Target, phage tail assembly chaperone protein (TAC) from Clostridium: MNIGKVQEYKIEIGEEILTFRFDFEALCKFEDKYDNSLEIVNEYLQQKKQYSNLIKILSCCCVEKDLTEEELKKAISLDFPTIKLLDVIGYQMLVGSLDLDKKDENKKETKSKKN

Starting binder, a nanobody, numbered sequentially from its first residue: DVQLVESGGGLVQAGGSLRVSCAASGRTSSLSAMGWFRQAPGKEREFVAAISLKRGITYYADSVKGRFTISRDSAKNTVYLQMNSLKPEDTAVYYCAASRFWVYFDSGVQFAQGYWGQGTQVTVSS

Folding the sequences together gives this model.
């Protein structure tokens, strides 16, 4: 049904509700912002430096404004359930945009586990 | 610690209306959203409606849009779900939920660390 459609995620960051999606504009911003952009994606997918790499990826995916890594780090509570949900969303956002044949298990895992 | 208490469930005929409420107490200052989820027998719990506590923005599952309205009072510790044009498929236990962190996508809301009420039964007879 939604093959080829870029999924949007609304997330409360600080006191704002912001929209995140990984589209071509986000990809171009990501490549422009980080010379090692391929390494960041690969490390994230391999669960290496995953928190710092997730913040870098998310900073380029906001539709409404340019976010810095510092703004994101300050706005996100450091607790495992929050970080886990963000990690699942980041993974789904990135892999869903690059590979349309995502398994329903990631979607079920996001909805059923509550992280 | 946050406690959620639902009230207002019951039996109603198809096409009818019902209003449920949820009062939050305890350490509520860190909550960012409250909402309603439901679970029918033999099914997984599903999202119904949510409201952001700071901004008052509302979100609805596609199956209830136009029929259900979530709202809060000015104290921001009580939320209501007004359910109109009820159908037999709306029969479920309705759970109030609250969370410090949430994400909206795919016409649903996910709560990272959710607080849950005990649930209130809503039964819609044909």
């Amino acid at each position: 049904m939604n093959i080829g459609k870029v999924q949007e995620y609304k997330i409360e960051i600080g006191e704002e509700i912001l929209t995140f999606r990984f589209d071509f504009e986000a990809l171009c911003k990501f490549e422009d912002k980080y010379d090692n952009s391929l390494e960041i994606v690969n490390e994230y997918l391999q669960q290496k430096k995953q928190y710092s790499n997730l913040i870098k990826i998310l900073s380029c995916c906001c539709v409404e404004k340019d976010l810095t890594e510092e703004e994101l780090k300050k706005a996100i509570s450091l607790d495992f359930p929050t970080i886990k949900l963000l990690d699942v969303i980041g993974y789904q956002m990135l892999v869903g945009s690059l590979d349309l044949d995502k398994k329903d298990e990631n979607k079920k895992e996001t909805k059923s586990k509550k992280n | 610690d946050v406690q959620l208490v639902e009230s207002g469930g019951g039996l109603v005929q198809a096409g009818g209306s019902l209003r449920v409420s949820c009062a939050a107490s305890g350490r509520t200052s860190s909550l960012s959203a409250m909402g309603w989820f439901r679970q029918a027998p033999g099914k997984e719990r599903e999202f119904v409606a949510a409201i952001s506590l700071k901004r008052g923005i509302t979100y609805y599952a596609d199956s209830v849009k136009g029929r259900f309205t979530i709202s809060r009072d000015s104290a921001k510790n009580t939320v209501y779900l007004q359910m109109n044009s009820l159908k037999p498929e709306d029969t479920a236990v309705y759970y109030c939920a609250a969370s410090r962190f949430w994400v909206y996508f795919d016409s649903g809301v996910q709560f990272a660390q959710g607080y849950w009420g005990q649930g209130t039964q809503v039964t819609v007879s044909s």

Every structure and every verdict on binding below comes from a model's prediction of the interface, not from a measurement, so whether any of these designs truly binds is unknown.

## Round 1: Arg55→Ser/Ala112→Lys

The first round put Arg55→Ser in CDR2 together with Ala112→Lys in CDR3. The pair was predicted to weaken binding greatly, so the starting design stayed the incumbent, the best design so far.

In the incumbent, the side chain of Arg55 hydrogen-bonded to the backbone of the target's Glu15 and lay against its Ile17. Ala112 sat against the target's Leu85, a helix residue. The model could not place the variant with any confidence, so its new contacts cannot be read. One plausible reason is that a long, charged lysine was a poor replacement for a small alanine resting on a leucine, but the two mutations were never separated.

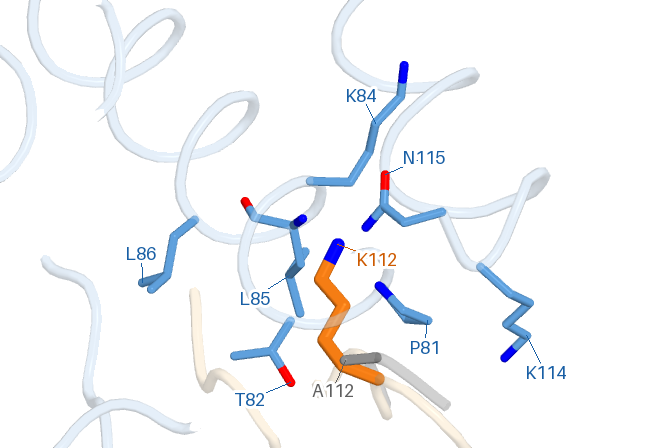
Ala112→Lys laid onto the earlier design's pose, with the old side chain in gray, the new one in orange and target residues, including Pro81, Thr82 and Leu85, in blue. Only one of the repeated predictions is pictured each time, with dashes for its possible hydrogen bonds; only those that persist from model to model count as bonds in the text.

## Round 2: Val109→Ala/Gly114→Ser

Both mutations fell in CDR3: Val109→Ala and Gly114→Ser. Together they were expected to reduce affinity, and the incumbent was kept.

Neither position held a lasting contact with the target, before or after, so any effect had to be indirect. Elsewhere the binder's Trp102 lost its packing on the target's Glu12 and Ile17, and Phe105 lost Ile89. In exchange came polar contacts: Ser32 and Lys54 each reached Glu12, and Gln113 reached Thr82. The loss of nonpolar packing may have outweighed these gains, perhaps because the altered residues helped shape the loop.

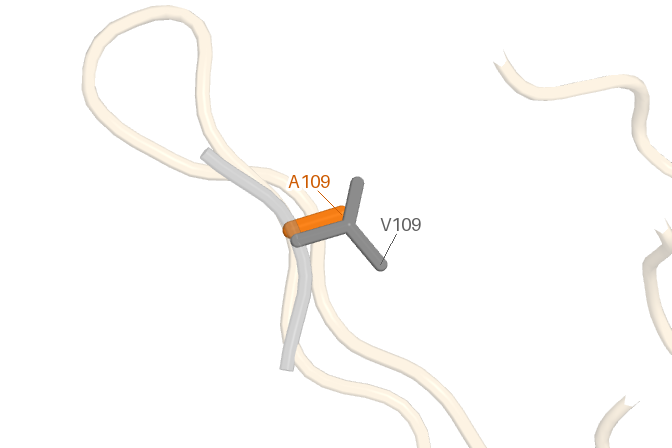
Val109→Ala, with no target residue close enough to be drawn.

## Round 3: Arg55→His/Tyr104→Trp

Here Arg55→His in CDR2 was joined by Tyr104→Trp in CDR3. The double mutant was predicted to bind far more weakly than the incumbent, which remained in place.

His55 packed on the target's Glu12, Glu15 and Ile17, but the hydrogen bond that Arg55 had made to the Glu15 backbone was gone. Trp104 kept everything Tyr104 had: the backbone-to-backbone hydrogen bond with the target's Lys10 and the packing on that residue. Phe105, next door, lost Gln7 and Ile89. The larger tryptophan may have disturbed its neighbor, though the pairing leaves the share of each mutation open.

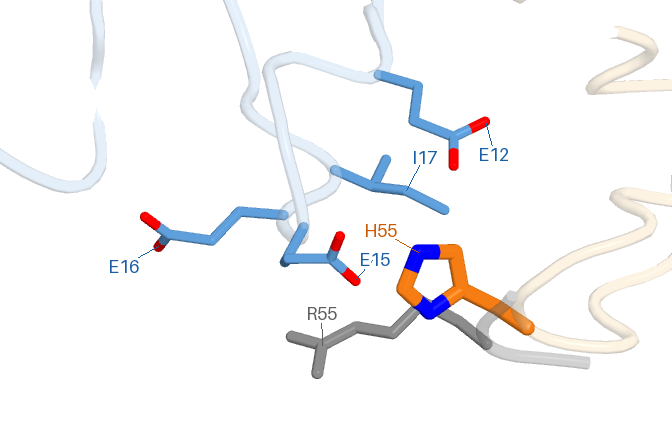
Arg55→His beside the target's Glu12, Glu15, Glu16 and Ile17.

## Round 4: Ile57→Val/Arg100→Gln

This round combined Ile57→Val in CDR2 with Arg100→Gln in CDR3. The pair was predicted to strengthen binding, and it became the new incumbent.

Position 57 changed little: valine, one carbon smaller, still rested on the target's Ile17. Position 100 changed more. Arg100 had no lasting contact, whereas Gln100 hydrogen-bonded to the target's Asp79 and Thr82, at the start of the helix. Lys54 also gained a hydrogen bond to the Gly14 backbone. The new polar contacts of Gln100 are a reasonable explanation, but neither mutation was tested alone.

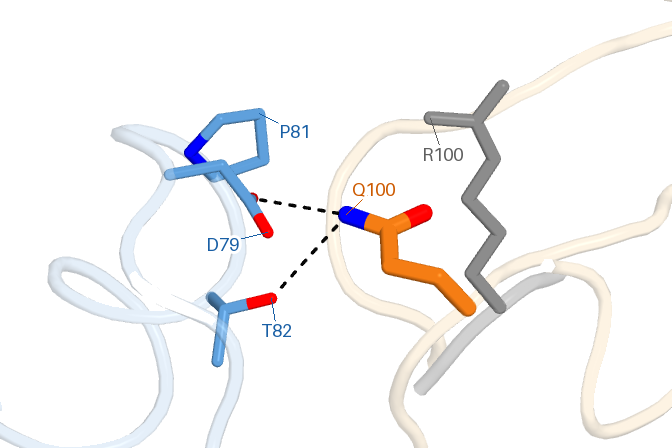
Arg100→Gln near the target's Asp79, Pro81 and Thr82.

## Round 5: Gln100→Trp/Tyr104→Trp

Two tryptophans entered CDR3, through Gln100→Trp and Tyr104→Trp. The outcome was a large predicted loss of binding, and the incumbent held.

The listed contacts hardly foretold this. Trp100 kept hydrogen bonds to Asp79 and Thr82 and added packing on Asp79 and Pro81, while Trp104 again matched Tyr104 at Lys10. The only recorded loss was Phe105's contact with the target's Gln7. That seems too small to account for the drop, so the contacts leave it largely unexplained.

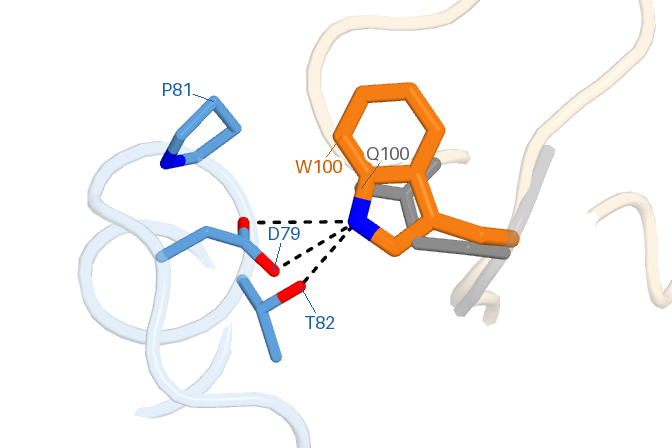
Gln100→Trp near the target's Asp79, Pro81 and Thr82.

## Round 6: Tyr59→Val/Ala112→Ser

The mutations were Tyr59→Val in CDR2 and Ala112→Ser in CDR3. They were expected to reduce affinity sharply, leaving the incumbent unchanged.

Tyr59 had only grazed the target's Lys10 and Ile17, and Val59 lost even that. Ser112 looked better locally, packing on Pro81, Thr82 and Leu85 and hydrogen-bonding to Thr82, where Ala112 had packed on Pro81 alone. Yet the whole binder moved in the model, and contacts from Lys54 to Gly14, Gln100 to Asp79 and Trp102 to Glu12 disappeared. The local gain probably came at the expense of the wider fit.

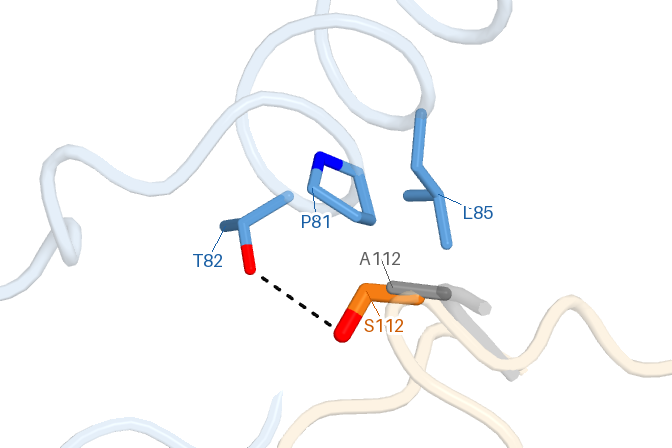
Ala112→Ser near the target's Pro81, Thr82 and Leu85.

## Round 7: Phe105→Gln/Phe111→Tyr

Two CDR3 phenylalanines were replaced, by Phe105→Gln and Phe111→Tyr. Binding was predicted to become much weaker, and the incumbent stayed.

Phe105 had packed on the target's Gln7, Tyr9 and Ile89; Gln105 kept only Tyr9. Position 111 merely brushed Leu85 in both versions. Gln110 picked up a hydrogen bond to Gln92, but Trp102 lost its bond to Glu12. The likeliest inference is that a polar glutamine could not replace the broad nonpolar ring of Phe105, although Phe111→Tyr may have contributed.

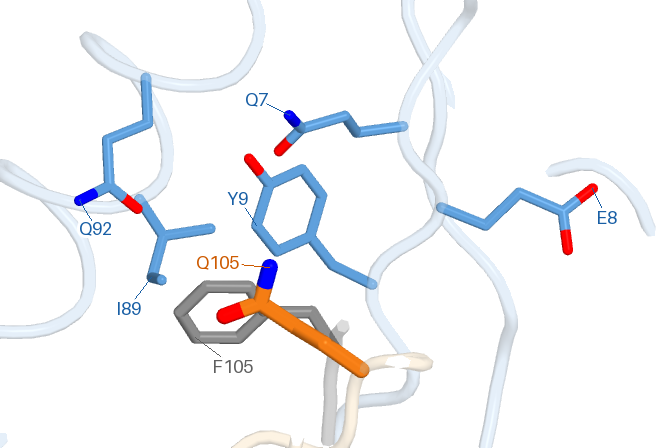
Phe105→Gln among the target's Gln7, Glu8, Tyr9, Ile89 and Gln92.

## Round 8: Arg55→Asn/Phe111→Ile

Arg55→Asn in CDR2 was paired with Phe111→Ile in CDR3. The combination was predicted to weaken binding, and the incumbent was retained.

Asn55 preserved the side-chain hydrogen bond to the Glu15 backbone but no longer reached Ile17. Ile111 made the same faint contact with Leu85 as Phe111. Farther off, Trp102 lost both its hydrogen bond to and its packing on Glu12. Asparagine's shorter side chain may explain the missing Ile17 contact; the rest cannot be assigned to either mutation.

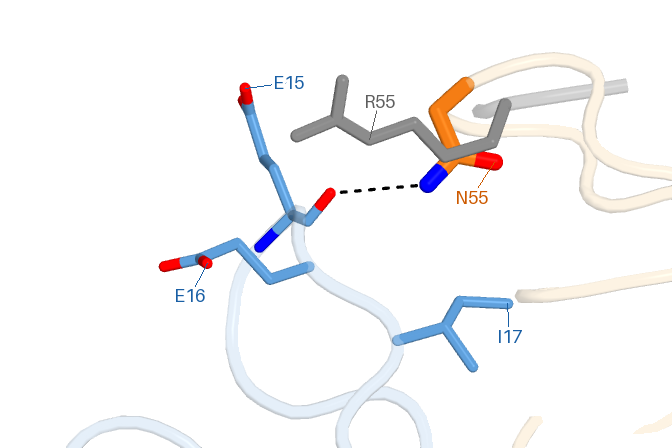
Arg55→Asn near the target's Glu15, Glu16 and Ile17.

## Round 9: Lys54→Arg/Gln100→Ser

This round tried Lys54→Arg in CDR2 and Gln100→Ser in CDR3. Predicted affinity was essentially unchanged, so the incumbent was not replaced.

Lys54 had hydrogen-bonded to the Gly14 backbone. Arg54 instead formed a salt bridge with the target's Glu12 and packed on Glu15. Ser100, being short, lost the hydrogen bonds Gln100 had made to Asp79 and Thr82. A gain at one position may have offset a loss at the other, but a pair that comes out level cannot prove it.

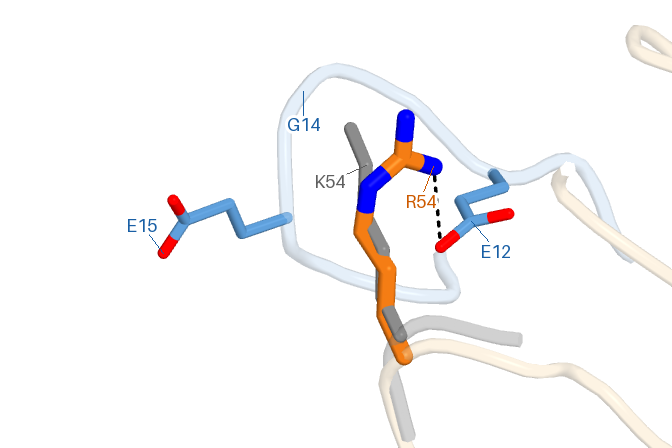
Lys54→Arg near the target's Glu12, Gly14 and Glu15.

## Round 10: Gln100→Leu/Phe101→Ile

Neighboring CDR3 residues changed, by Gln100→Leu and Phe101→Ile. The pair was expected to reduce affinity severely, and the incumbent stood.

Before the change, Gln100 hydrogen-bonded to Asp79 and Thr82, while Phe101 packed on the target's Ile11, Thr82, Leu85 and Leu86. The variant had no trustworthy placement, so its replacement contacts are unknown. Leucine cannot hydrogen-bond through its side chain, and isoleucine lacks phenylalanine's aromatic ring; either loss could have mattered.

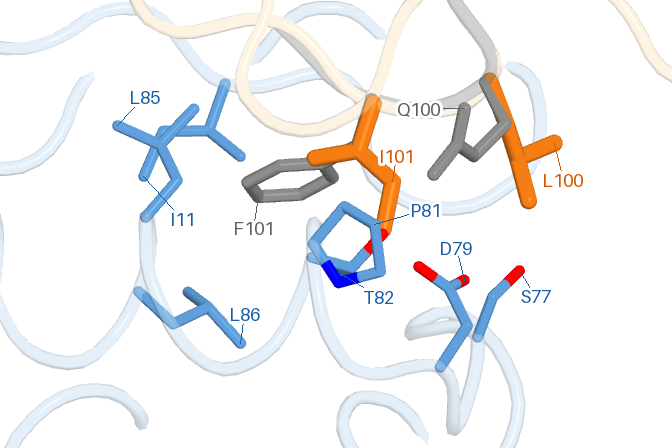
Phe101→Ile and Gln100→Leu laid onto the earlier design's pose, near the target's Ile11, Asp79, Thr82, Leu85 and Leu86.

## Round 11: Val103→Asp/Ala112→Val

The CDR3 mutations were Val103→Asp and Ala112→Val. Together they were predicted to weaken binding drastically, and the incumbent remained.

Val103 had sat among the target's Tyr9, Ile11, Leu85 and Ile89, and Ala112 against Pro81. Again the model gave no reliable pose for the variant. Placing a charged aspartate in such a nonpolar setting is the simplest candidate for the damage, though the bulkier Val112 was never tested separately.

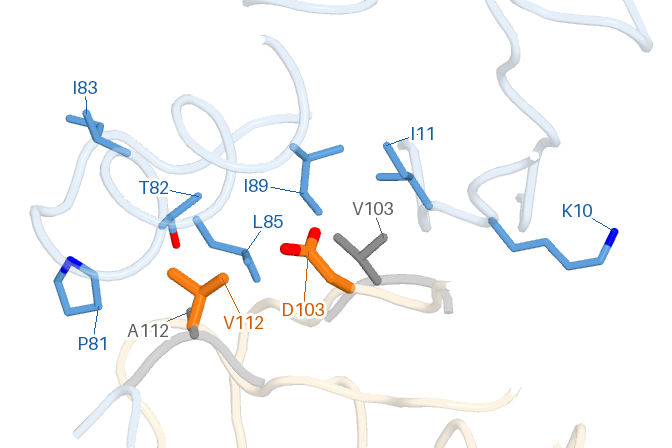
Val103→Asp and Ala112→Val laid onto the earlier design's pose, near the target's Tyr-strand residues Lys10 and Ile11 and its Pro81, Leu85 and Ile89.

## Round 12: Ser52→Glu/Phe101→Tyr

Ser52→Glu in CDR2 came with Phe101→Tyr in CDR3. A large drop in affinity was predicted, with no change of incumbent.

Ser52 had barely met Ile17, while Phe101 held its nonpolar site against Ile11, Thr82, Leu85 and Leu86. No dependable pose emerged. Glu52 brought negative charge toward a region already containing the target's Glu12 and Glu15, so repulsion is one possible cause. The hydroxyl added by Tyr101 is another suspect that this pair cannot exclude.

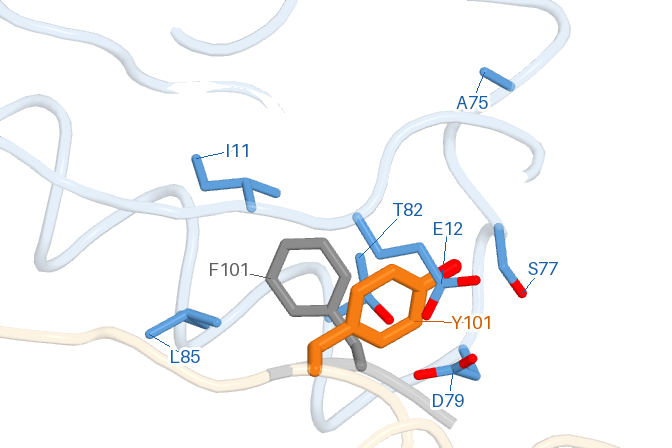
Phe101→Tyr near the target's Ile11, Thr82 and Leu85.

## Round 13: Arg55→His/Gln110→Tyr

Arg55→His returned, this time with Gln110→Tyr in CDR3. The pair was predicted to strengthen binding and became the new incumbent.

His55 now hydrogen-bonded to Glu12 and to the Glu15 backbone, and packed on Glu12 and Ile17. Arg55 had made only the Glu15 bond and the Ile17 contact. Tyr110, by contrast, touched Leu85 less than Gln110 had. The richer contacts of His55 offer a likely reason, but the same mutation had lost alongside Trp104, so its benefit may depend on its surroundings.

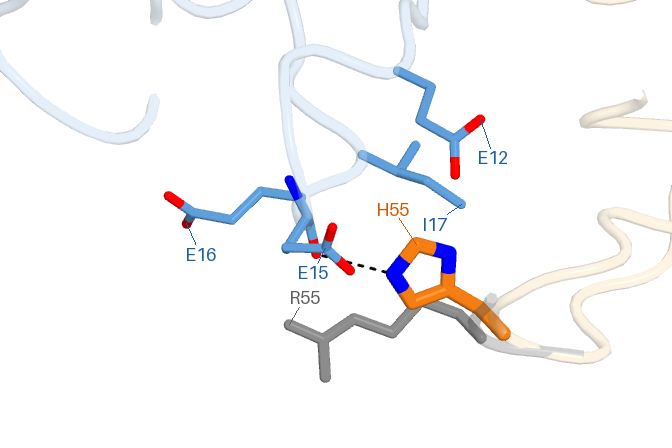
Arg55→His near the target's Glu12, Glu15, Glu16 and Ile17.

## Round 14: Phe105→Asn/Val109→Ala

In CDR3, Phe105→Asn was combined with Val109→Ala. This was expected to reduce affinity by a wide margin, and the incumbent was kept.

Asn105 gained a side-chain hydrogen bond to the target's Glu8 backbone and kept Tyr9, but lost Gln7 and Ile89. Position 109 touched nothing in either version. Trp102 also lost its packing on Glu12 and Ile17. As with Gln105, a small polar side chain probably could not make up for the missing aromatic surface.

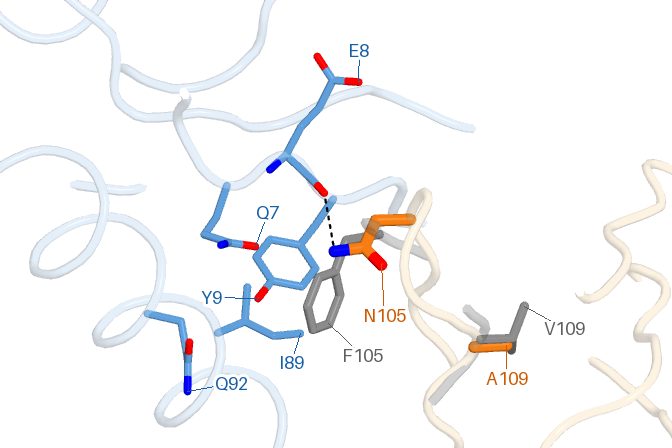
Phe105→Asn and Val109→Ala near the target's Gln7, Glu8, Tyr9 and Ile89.

## Round 15: Val103→Tyr/Gly108→His

The CDR3 mutations Val103→Tyr and Gly108→His were predicted to weaken binding greatly. The incumbent kept its place.

Tyr103 still packed on Tyr9, Leu85 and Ile89 but lost Ile11. His108, like Gly108, had no lasting contact. His55 lost its bond to Glu12, and Phe105 lost Ile89. Tyrosine was probably too large for the space valine had filled, though replacing the flexible glycine may also have done harm.

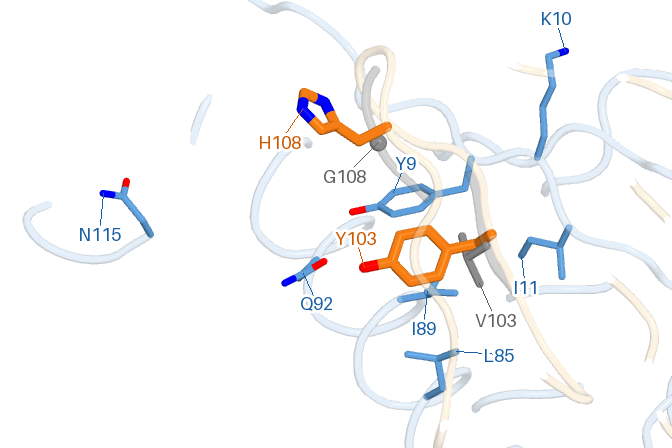
Val103→Tyr and Gly108→His near the target's Tyr9, Ile11, Leu85 and Ile89.

## The final design

The overall best was the incumbent from round 13, carrying Ile57→Val, Arg100→Gln, Arg55→His and Gln110→Tyr. It was predicted to bind far more strongly than the starting design.

Final binder sequence: DVQLVESGGGLVQAGGSLRVSCAASGRTSSLSAMGWFRQAPGKEREFVAAISLKHGVTYYADSVKGRFTISRDSAKNTVYLQMNSLKPEDTAVYYCAASQFWVYFDSGVYFAQGYWGQGTQVTVSS

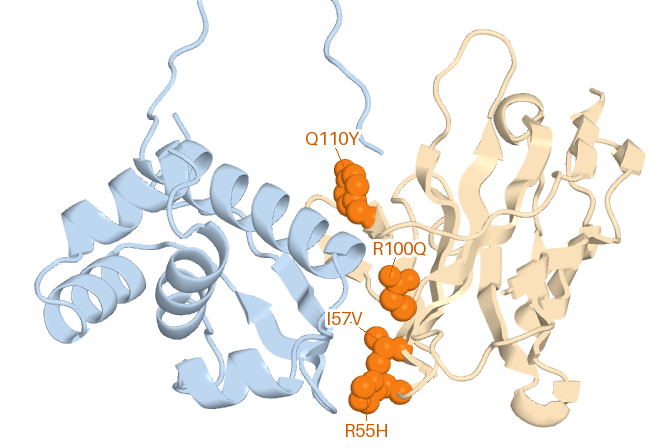
The whole final complex, with the target in pale blue, the binder in pale orange and the side chains that differ from the start shown as orange spheres.

## What this target wants from a binder

The predictions favored a nonpolar CDR3 core against the target's Tyr9, Ile11, Leu85, Leu86 and Ile89. Phe101, Val103 and Phe105 filled it, and every replacement tried there fell far behind, always with a partner mutation. The safest reading is to keep aromatic rings at 101 and 105 and a compact nonpolar side chain at 103, avoiding charge or extra bulk at 103. Trp102, never mutated, bridged this core to Glu12 and Ile17.

CDR2 faced the acidic Glu12 and Glu15. A positive charge at 54 suited them, with lysine and arginine both compatible with good predictions. At 55, histidine was favored beside Tyr110 but not beside Trp104, while serine and asparagine appeared only in losing pairs. A small nonpolar residue at 57 fitted Ile17.

At 100, glutamine belonged to a winning pair, but serine's level result means its hydrogen bonds may not be essential. Tyr104 is best left alone: tryptophan lost twice despite keeping its contacts. Ala112 also seems best kept, since lysine, serine and valine all sat in heavily losing pairs. Finally, residues without direct contacts still deserve caution, as both pairs containing Val109→Ala lost.